Mutating a nanobody against a bacterial nucleotidyltransferase family protein

Target sequence: MINPMLKVPRDKLPEFCRAHHILELAVFGSATRADFRPDESDVDLLVTFDPEAKFGLLAYGRIARELSELFGRRVDLVEKKGLKPAVRESVLGTEEILYAK

Starting nanobody, numbered sequentially along the chain: QVQLVQSGGGLVQAGGSLRLSCAASVRTFSNYVFGWYRQAPGKQRELVADIFPDGGALYADSGKGRFTISRDNAKNTVYLQMNRLKPEDTAVYYCHAKLLGVPGANAWGQGTQVTVSS

Computed backbone of the complex, before any changes:
């Protein structure tokens, strides 16, 4: 369940995701819990890119910055395939989908 | 694993300037989002500025137009230039580093006091 205090840019998100070859975008962490503080908490986003898309670190950093602008707050962008085993179980199954192709 | 060492704080008269520095001990400095936060006595810690790997910065309203965040990838150092300082800018300033794309990979600097006298 997404915390109701999180303002999700639902109008702009589909076009953004298509433009950046994002197949799925989800929120996890504090924004899915009651302890989310809209003035202080980062927004943790879990992303799956099209495997055919190729891009470098600067593009990844730009995507994170542009998402932060869209959400109006700092976004921590995490690729699903980059999750370490130790944290994977705590993240997967608790996420809430914001966009899926 | 990330160590952040801050410097550059101190006492300054209102209207003056200070430059804060934060040296990072990391192998992949360019992969981090760095930020400056501040905490005044009795208040919650608040964001001042973030700088992303692409060099783009986001600023909180309190310092917009007066503060500039920058990063020097060659020196593994992040700066906060603070101009036209006001007494309400008095706080302990903290640098923060977050390794983009890795949950829980973040660190805080030790803090540096900035005091602005009228």
């Amino acid at each position: 369940m997404i915390n109701p205090m999180l303002k999700v840019p639902r109008d702009k998100l589909p076009e953004f995701c298509r433009a950046h070859h994002i197949l799925e975008l989800a929120v996890f962490g504090s924004a899915t819990r009651a302890d989310f503080r809209p003035d202080e908490s980062d927004v943790d986003l879990l992303v799956t890119f099209d495997p055919e898309a190729k891009f470098g670190l600067l593009a990844y950093g730009r995507i994170a910055r542009e998402l932060s602008e869209l959400f109006g707050r700092r976004v921590d962008l995490v690729e699903k395939k980059g999750l370490k085993p130790a944290v994977r179980e705590s993240v997967l199954g608790t996420e809430e989908i914001l966009y899926a192709k | 694993q990330v160590q952040l060492v801050q410097s550059g704080g101190g006492l300054v008269q209102a209207g003056g300037s200070l430059r804060l520095s934060c040296a990072a001990s990391v192998r992949t400095f360019s992969n981090y989002v760095f930020g400056w936060y501040r905490q005044a006595p009795g208040k919650q810690r608040e964001l001042v500025a973030d700088i992303f790997p692409d060099g783009g910065a986001l600023y909180a309203d309190s310092g917009k137009g007066r503060f500039t965040i920058s990063r020097d990838n060659a020196k593994n150092t992040v700066y906060l230039q603070m101009n036209r300082l006001k007494p309400e800018d008095t706080a302990v300033y903290y640098c923060h580093a977050k390794l983009l794309g890795v949950p829980g990979a973040n660190a805080w600097g030790q803090g540096t006091q900035v005091t602005v006298s009228s």

None of these binders has been made or assayed, and every structure and binding effect is a prediction.

Design 1. S30T and P53L together leave predicted affinity about the same. Binder residue 30, in CDR1, gives up a faint touch on target Leu57, while residue 53, in CDR2, shifts its contact from target Gly61 to Leu57. Elsewhere a backbone hydrogen bond appears and some packing is lost, so the changes may cancel. The starting nanobody remains the working design.

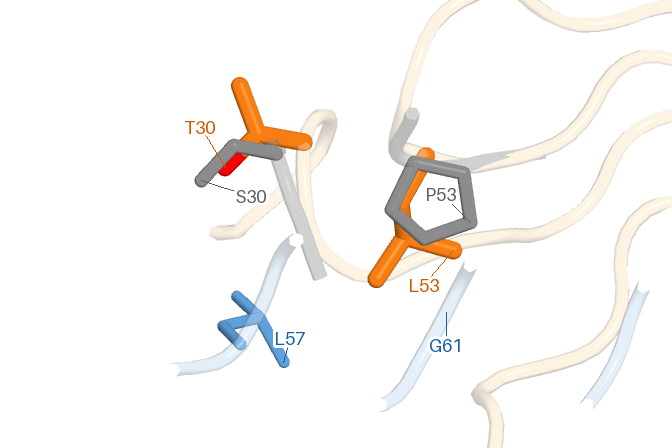
P53L and S30T near target Leu57 and Gly61, with old side chains gray, new ones orange and target residues blue. Dashes in these pictures mark polar contacts in a single prediction; only those that persist from model to model count as bonds in the text.

Design 2. With D50V, predicted affinity falls. Asp50 in CDR2 forms a salt bridge with target Arg74, whereas the valine variant cannot be placed reliably on the target. Setting a nonpolar branch beside the arginine's charge is a likely cause, and Asp50 stays.

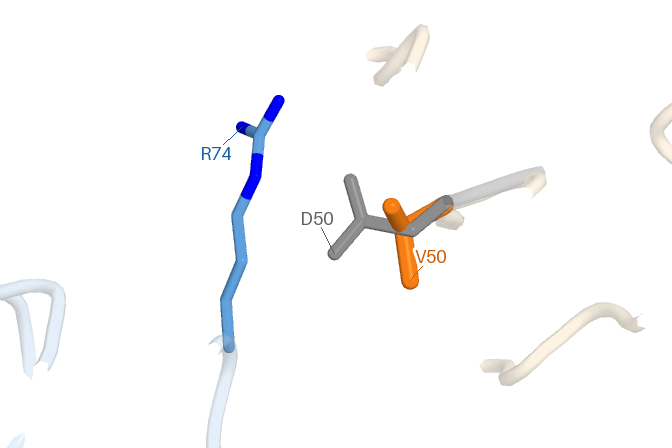
D50V overlaid on the earlier pose, beside target Arg74.

Design 3. P53K lowers predicted affinity. Pro53 lies against target Gly61, and with lysine the binding position becomes uncertain. Since leucine was tolerated, this helix surface may suit a nonpolar side chain better than a long, charged one. Proline is retained.

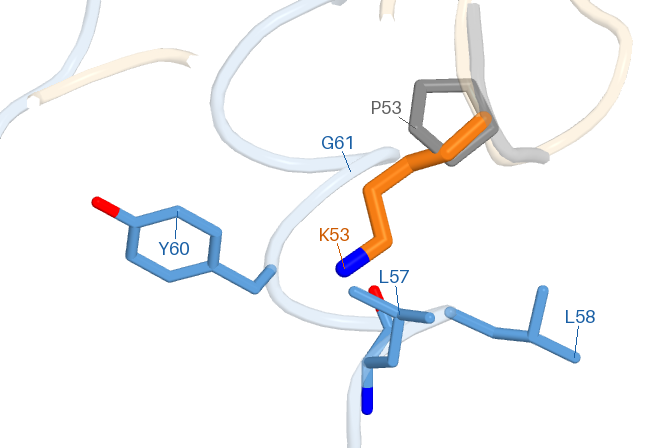
P53K overlaid on the earlier pose, near target Leu57, Leu58, Tyr60 and Gly61.

Design 4. When P53L, K98Y and P103S are combined, predicted affinity falls, and no dependable complex emerges. In CDR3, tyrosine cannot reproduce the salt bridge from Lys98 to target Asp76, and serine offers less nonpolar surface than Pro103 presents to target Val78 and Leu83. These are likelier causes than the previously tolerated P53L, but they cannot be separated. All three are dropped.

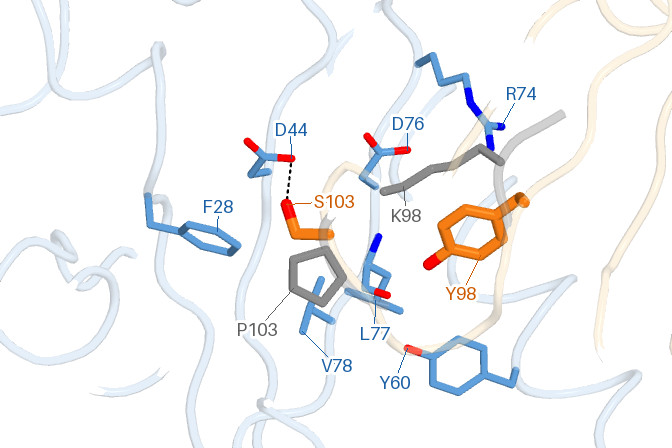
P103S and K98Y with target residues including Asp76, Leu77 and Val78.

Design 5. The pair D54E and G56N, both in CDR2, reduces predicted affinity. Asp54 rests against target Arg62 and forms a salt bridge with Arg65, which binder Gly56 only grazes. The variant's placement is unclear. Glutamate keeps the charge but may reach too far, or the loop may need glycine's flexibility. Neither mutation is kept.

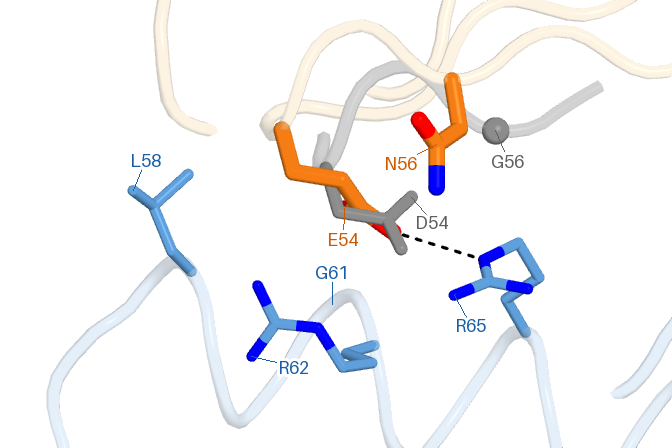
D54E and G56N near target Leu58, Gly61, Arg62 and Arg65.

Design 6. With L58R, predicted affinity rises. The binder's Leu58, in CDR2, touches target Glu69, and arginine extends that contact to Ser68. A long, positive side chain plausibly suits this polar, acidic spot, although no salt bridge is seen there. Binder Phe52 also reaches target Arg74, while Asp50 loses its salt bridge to that residue. This becomes the working design.

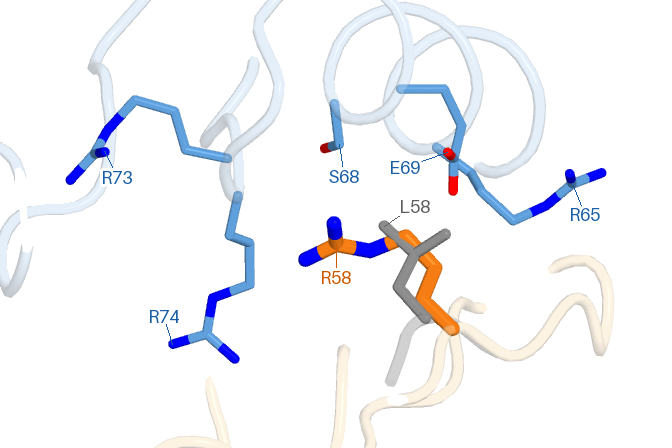
L58R among target Arg65, Ser68, Glu69, Arg73 and Arg74.

Design 7. D50Q with L99Y makes predicted affinity fall sharply. In the working design, Asp50 only brushes target Arg74 and CDR3 Leu99 only brushes target Asp76, so these contacts explain little. The variant has no trustworthy binding position, perhaps because of the lost charge or the bulky tyrosine. Both are discarded.

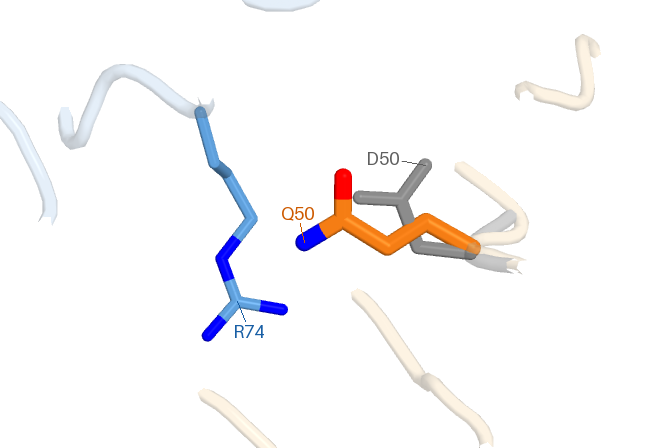
D50Q overlaid on the earlier pose, next to target Arg74.

Design 8. After D54S and G101I, predicted affinity falls steeply, and the complex is poorly defined. Serine removes the charge that pairs Asp54 with target Arg65. Isoleucine adds bulk where the backbone of CDR3 Gly101 hydrogen-bonds to target Asp76 and Leu77. Either could account for the loss, and neither is carried forward.

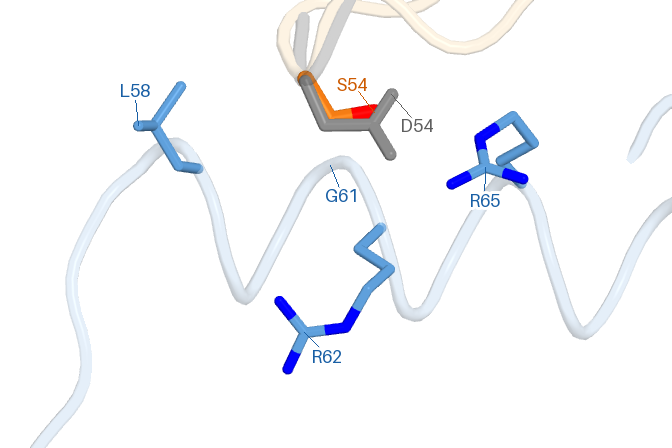
D54S overlaid on the earlier pose, near target Leu58, Gly61, Arg62 and Arg65.

Design 9. L99P and V102F together bring a large fall in predicted affinity. Both original CDR3 residues merely skim target Asp76, and the variant cannot be positioned with confidence. They flank the hydrogen-bonding Gly101, so a change in loop shape is one possible explanation. The working design is unchanged.

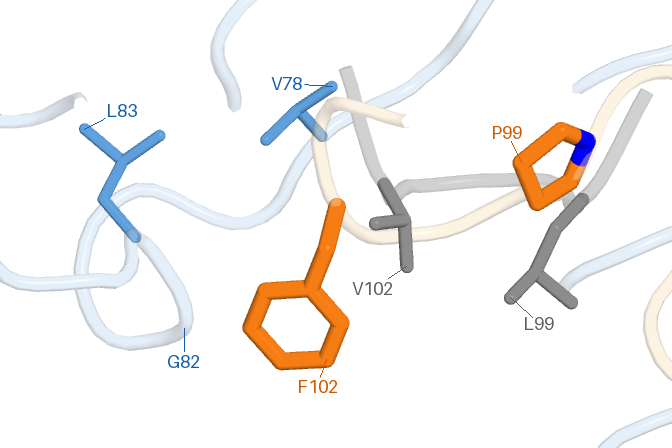
V102F and L99P overlaid on the earlier pose, with target Val78, Gly82 and Leu83.

Design 10. With D54L alone, predicted affinity falls a long way. Asp54 sits against target Gly61, Arg62 and Arg65, with a salt bridge to the last, while the leucine variant finds no reliable fit. Together with the glutamate and serine variants, this suggests that a short acid suits this basic patch, so Asp54 stays.

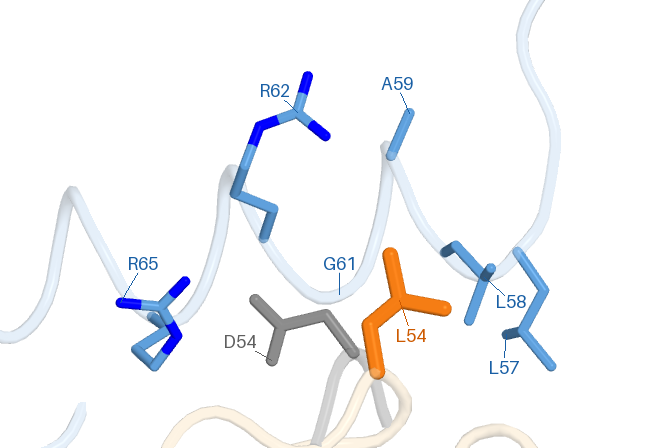
D54L overlaid on the earlier pose, with target residues including Gly61, Arg62 and Arg65.

Design 11. G101S lowers predicted affinity greatly. Gly101 hydrogen-bonds through its backbone to target Asp76 and Leu77, and even a small serine leaves the binding position unresolved. Glycine probably permits a close approach or a backbone bend that neither serine nor isoleucine can match. It is retained.

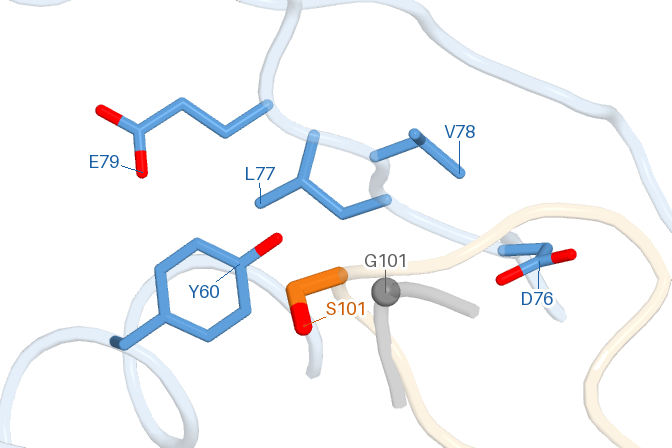
G101S beside target Tyr60, Asp76, Leu77, Val78 and Glu79.

Design 12. For F34Y plus P103L, predicted affinity falls. Binder residue 34, in CDR1, has no lasting target contact in either form. Leu103 keeps proline's contact with target Val78 and adds target Phe28, but binder Phe52, Asp54 and Leu100 each lose some packing. The new contact may come at the expense of the overall fit, though the tyrosine could also act indirectly. Both are dropped.

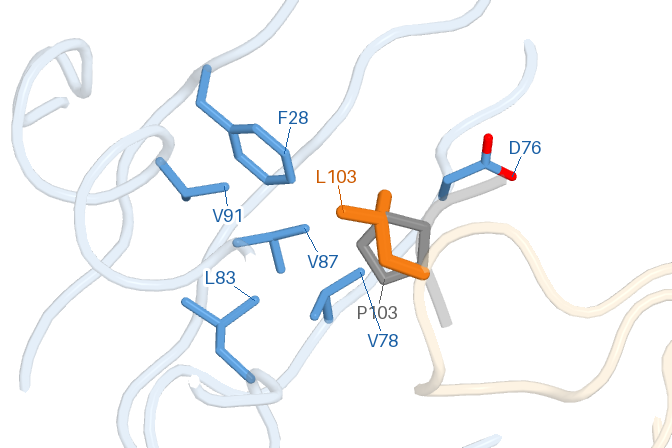
P103L near target residues including Phe28, Val78, Leu83 and Val87.

Design 13. Introducing L100F and N106G into CDR3 raises predicted affinity. Leu100 lies against target Tyr60 and Ala64, and the broader phenylalanine ring also covers Leu57 and Gly61 on this largely nonpolar helix face. Binder residue 106 stays clear of the target. Asp50 regains its salt bridge with target Arg74, while binder Asn31 and Pro53 lose their contacts. The ring may help, but its effect is not isolated. Both mutations enter the working design.

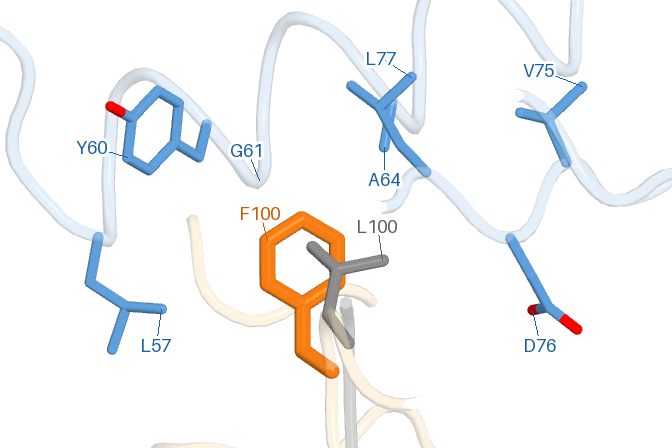
L100F with target residues including Leu57, Tyr60, Gly61 and Ala64.

Design 14. H96D leaves predicted affinity essentially level. At the base of CDR3, a hydrogen bond from His96 to target Arg74 gives way to a salt bridge from Asp96. Framework Tyr37 loses its own hydrogen bond to that arginine, which may offset the gain. The mutation is not adopted here.

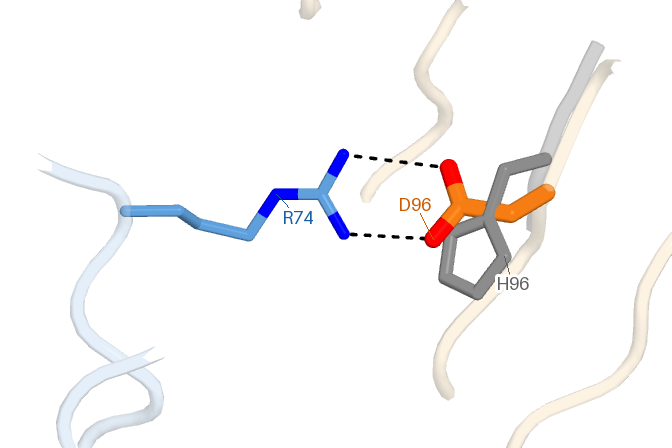
H96D beside target Arg74.

Design 15. With H96D, L99P and F100L together, predicted affinity rises. Asp96 again forms a salt bridge with target Arg74, Pro99 lightly touches target Asp76, and Leu100 returns to the smaller footprint on target Tyr60 and Ala64. Binder Asn31 and Pro53 recover their contacts with target Leu57 and Gly61, and Lys98 gains a salt bridge to target Asp42. Since H96D alone was neutral, the gain may reflect a reshaped CDR3. Proline's acceptance here suggests that the loss in design 9 came from V102F or from the different background. All three pass into the working design.

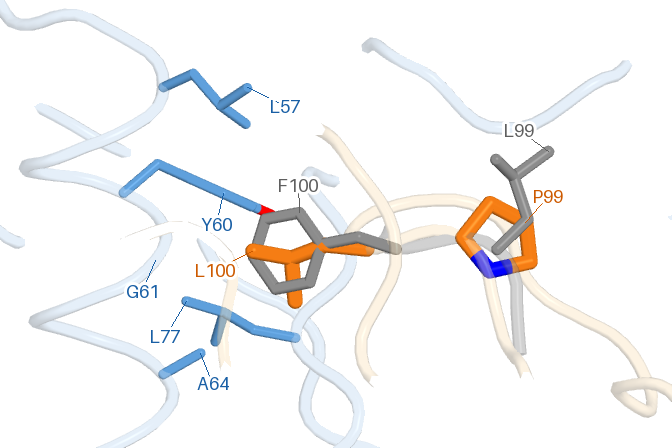
F100L and L99P near target Leu57, Tyr60, Gly61, Ala64 and Leu77.

Design 16. After N31I, predicted affinity holds about steady. Asparagine and isoleucine at this CDR1 position both touch target Leu57. Any benefit from the more nonpolar partner may be cancelled as binder Pro53 loses contact with target Gly61. Asn31 stays.

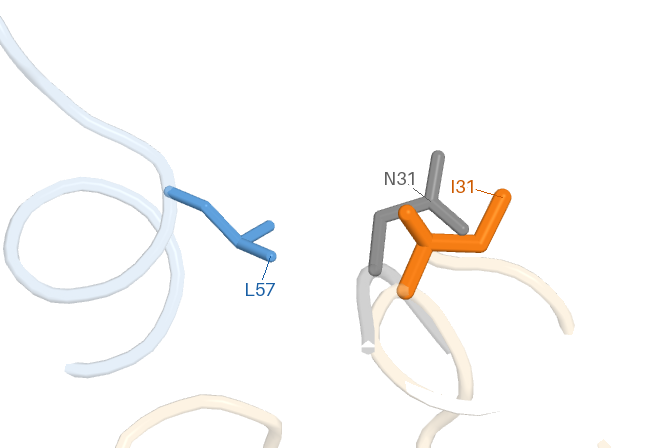
N31I next to target Leu57.

Design 17. F52L causes a large fall in predicted affinity. Phe52 in CDR2 lies across target Ala64 and Arg65, and the leucine variant has no well-defined placement. A flat ring probably covers the alanine and the arginine's long side chain in a way that a smaller, branched residue cannot. Phenylalanine is kept.

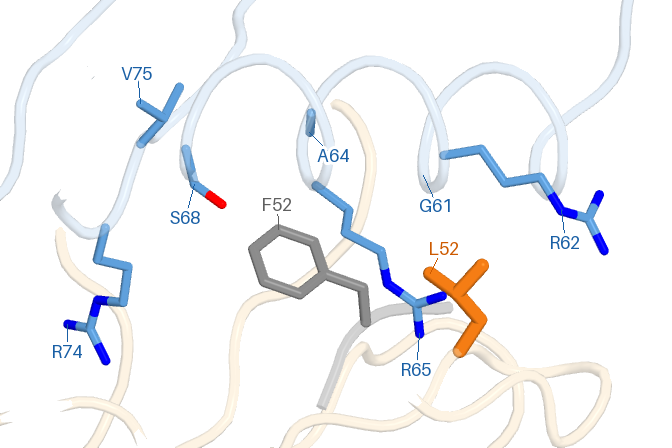
F52L with target residues including Ala64, Arg65 and Arg74.

The best design overall is design 15, which differs from the start by L58R, H96D, L99P and N106G. Its predicted affinity is far higher than the starting nanobody's, although the modelled interface is only moderately confident.

Final sequence: QVQLVQSGGGLVQAGGSLRLSCAASVRTFSNYVFGWYRQAPGKQRELVADIFPDGGARYADSGKGRFTISRDNAKNTVYLQMNRLKPEDTAVYYCDAKPLGVPGAGAWGQGTQVTVSS

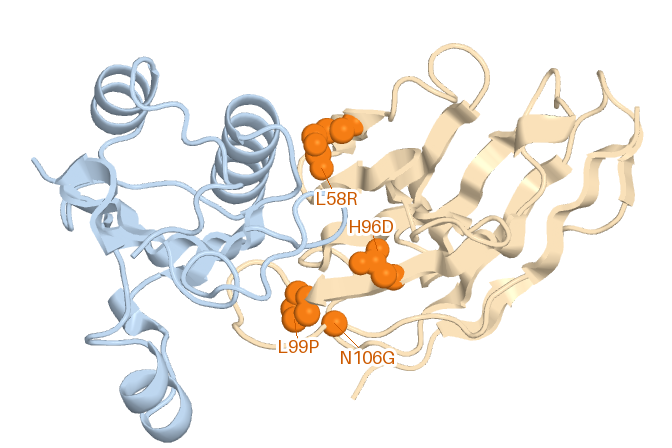
The final complex, with the target pale blue, the binder pale orange and side chains that differ from the start as orange spheres.

The predictions favor a binder that covers the target helix from Leu57 to Glu69 and hydrogen-bonds to the strand at Leu77. Along the helix, they favor aromatic Phe52 over target Ala64 and Arg65, a short acid at binder position 54 paired with Arg65, and Arg58 beside target Ser68 and Glu69. Binder positions 53 and 100 suit nonpolar residues, with leucine or phenylalanine workable at 100. At the strand, the binder needs glycine at 101, with Pro103 resting against target Val78. Complementary charges complete the modelled interface: binder Asp50 and Asp96 meet target Arg74, which Tyr37 also hydrogen-bonds, and Lys98 meets target Asp42 and Asp76.

The clearest things to avoid are nonpolar replacements for Asp50 or Asp54, a side chain at 101, lysine at 53 and the loss of the ring at 52. An added contact or salt bridge does not by itself raise predicted affinity, and appears most useful when the neighboring loops keep their fit.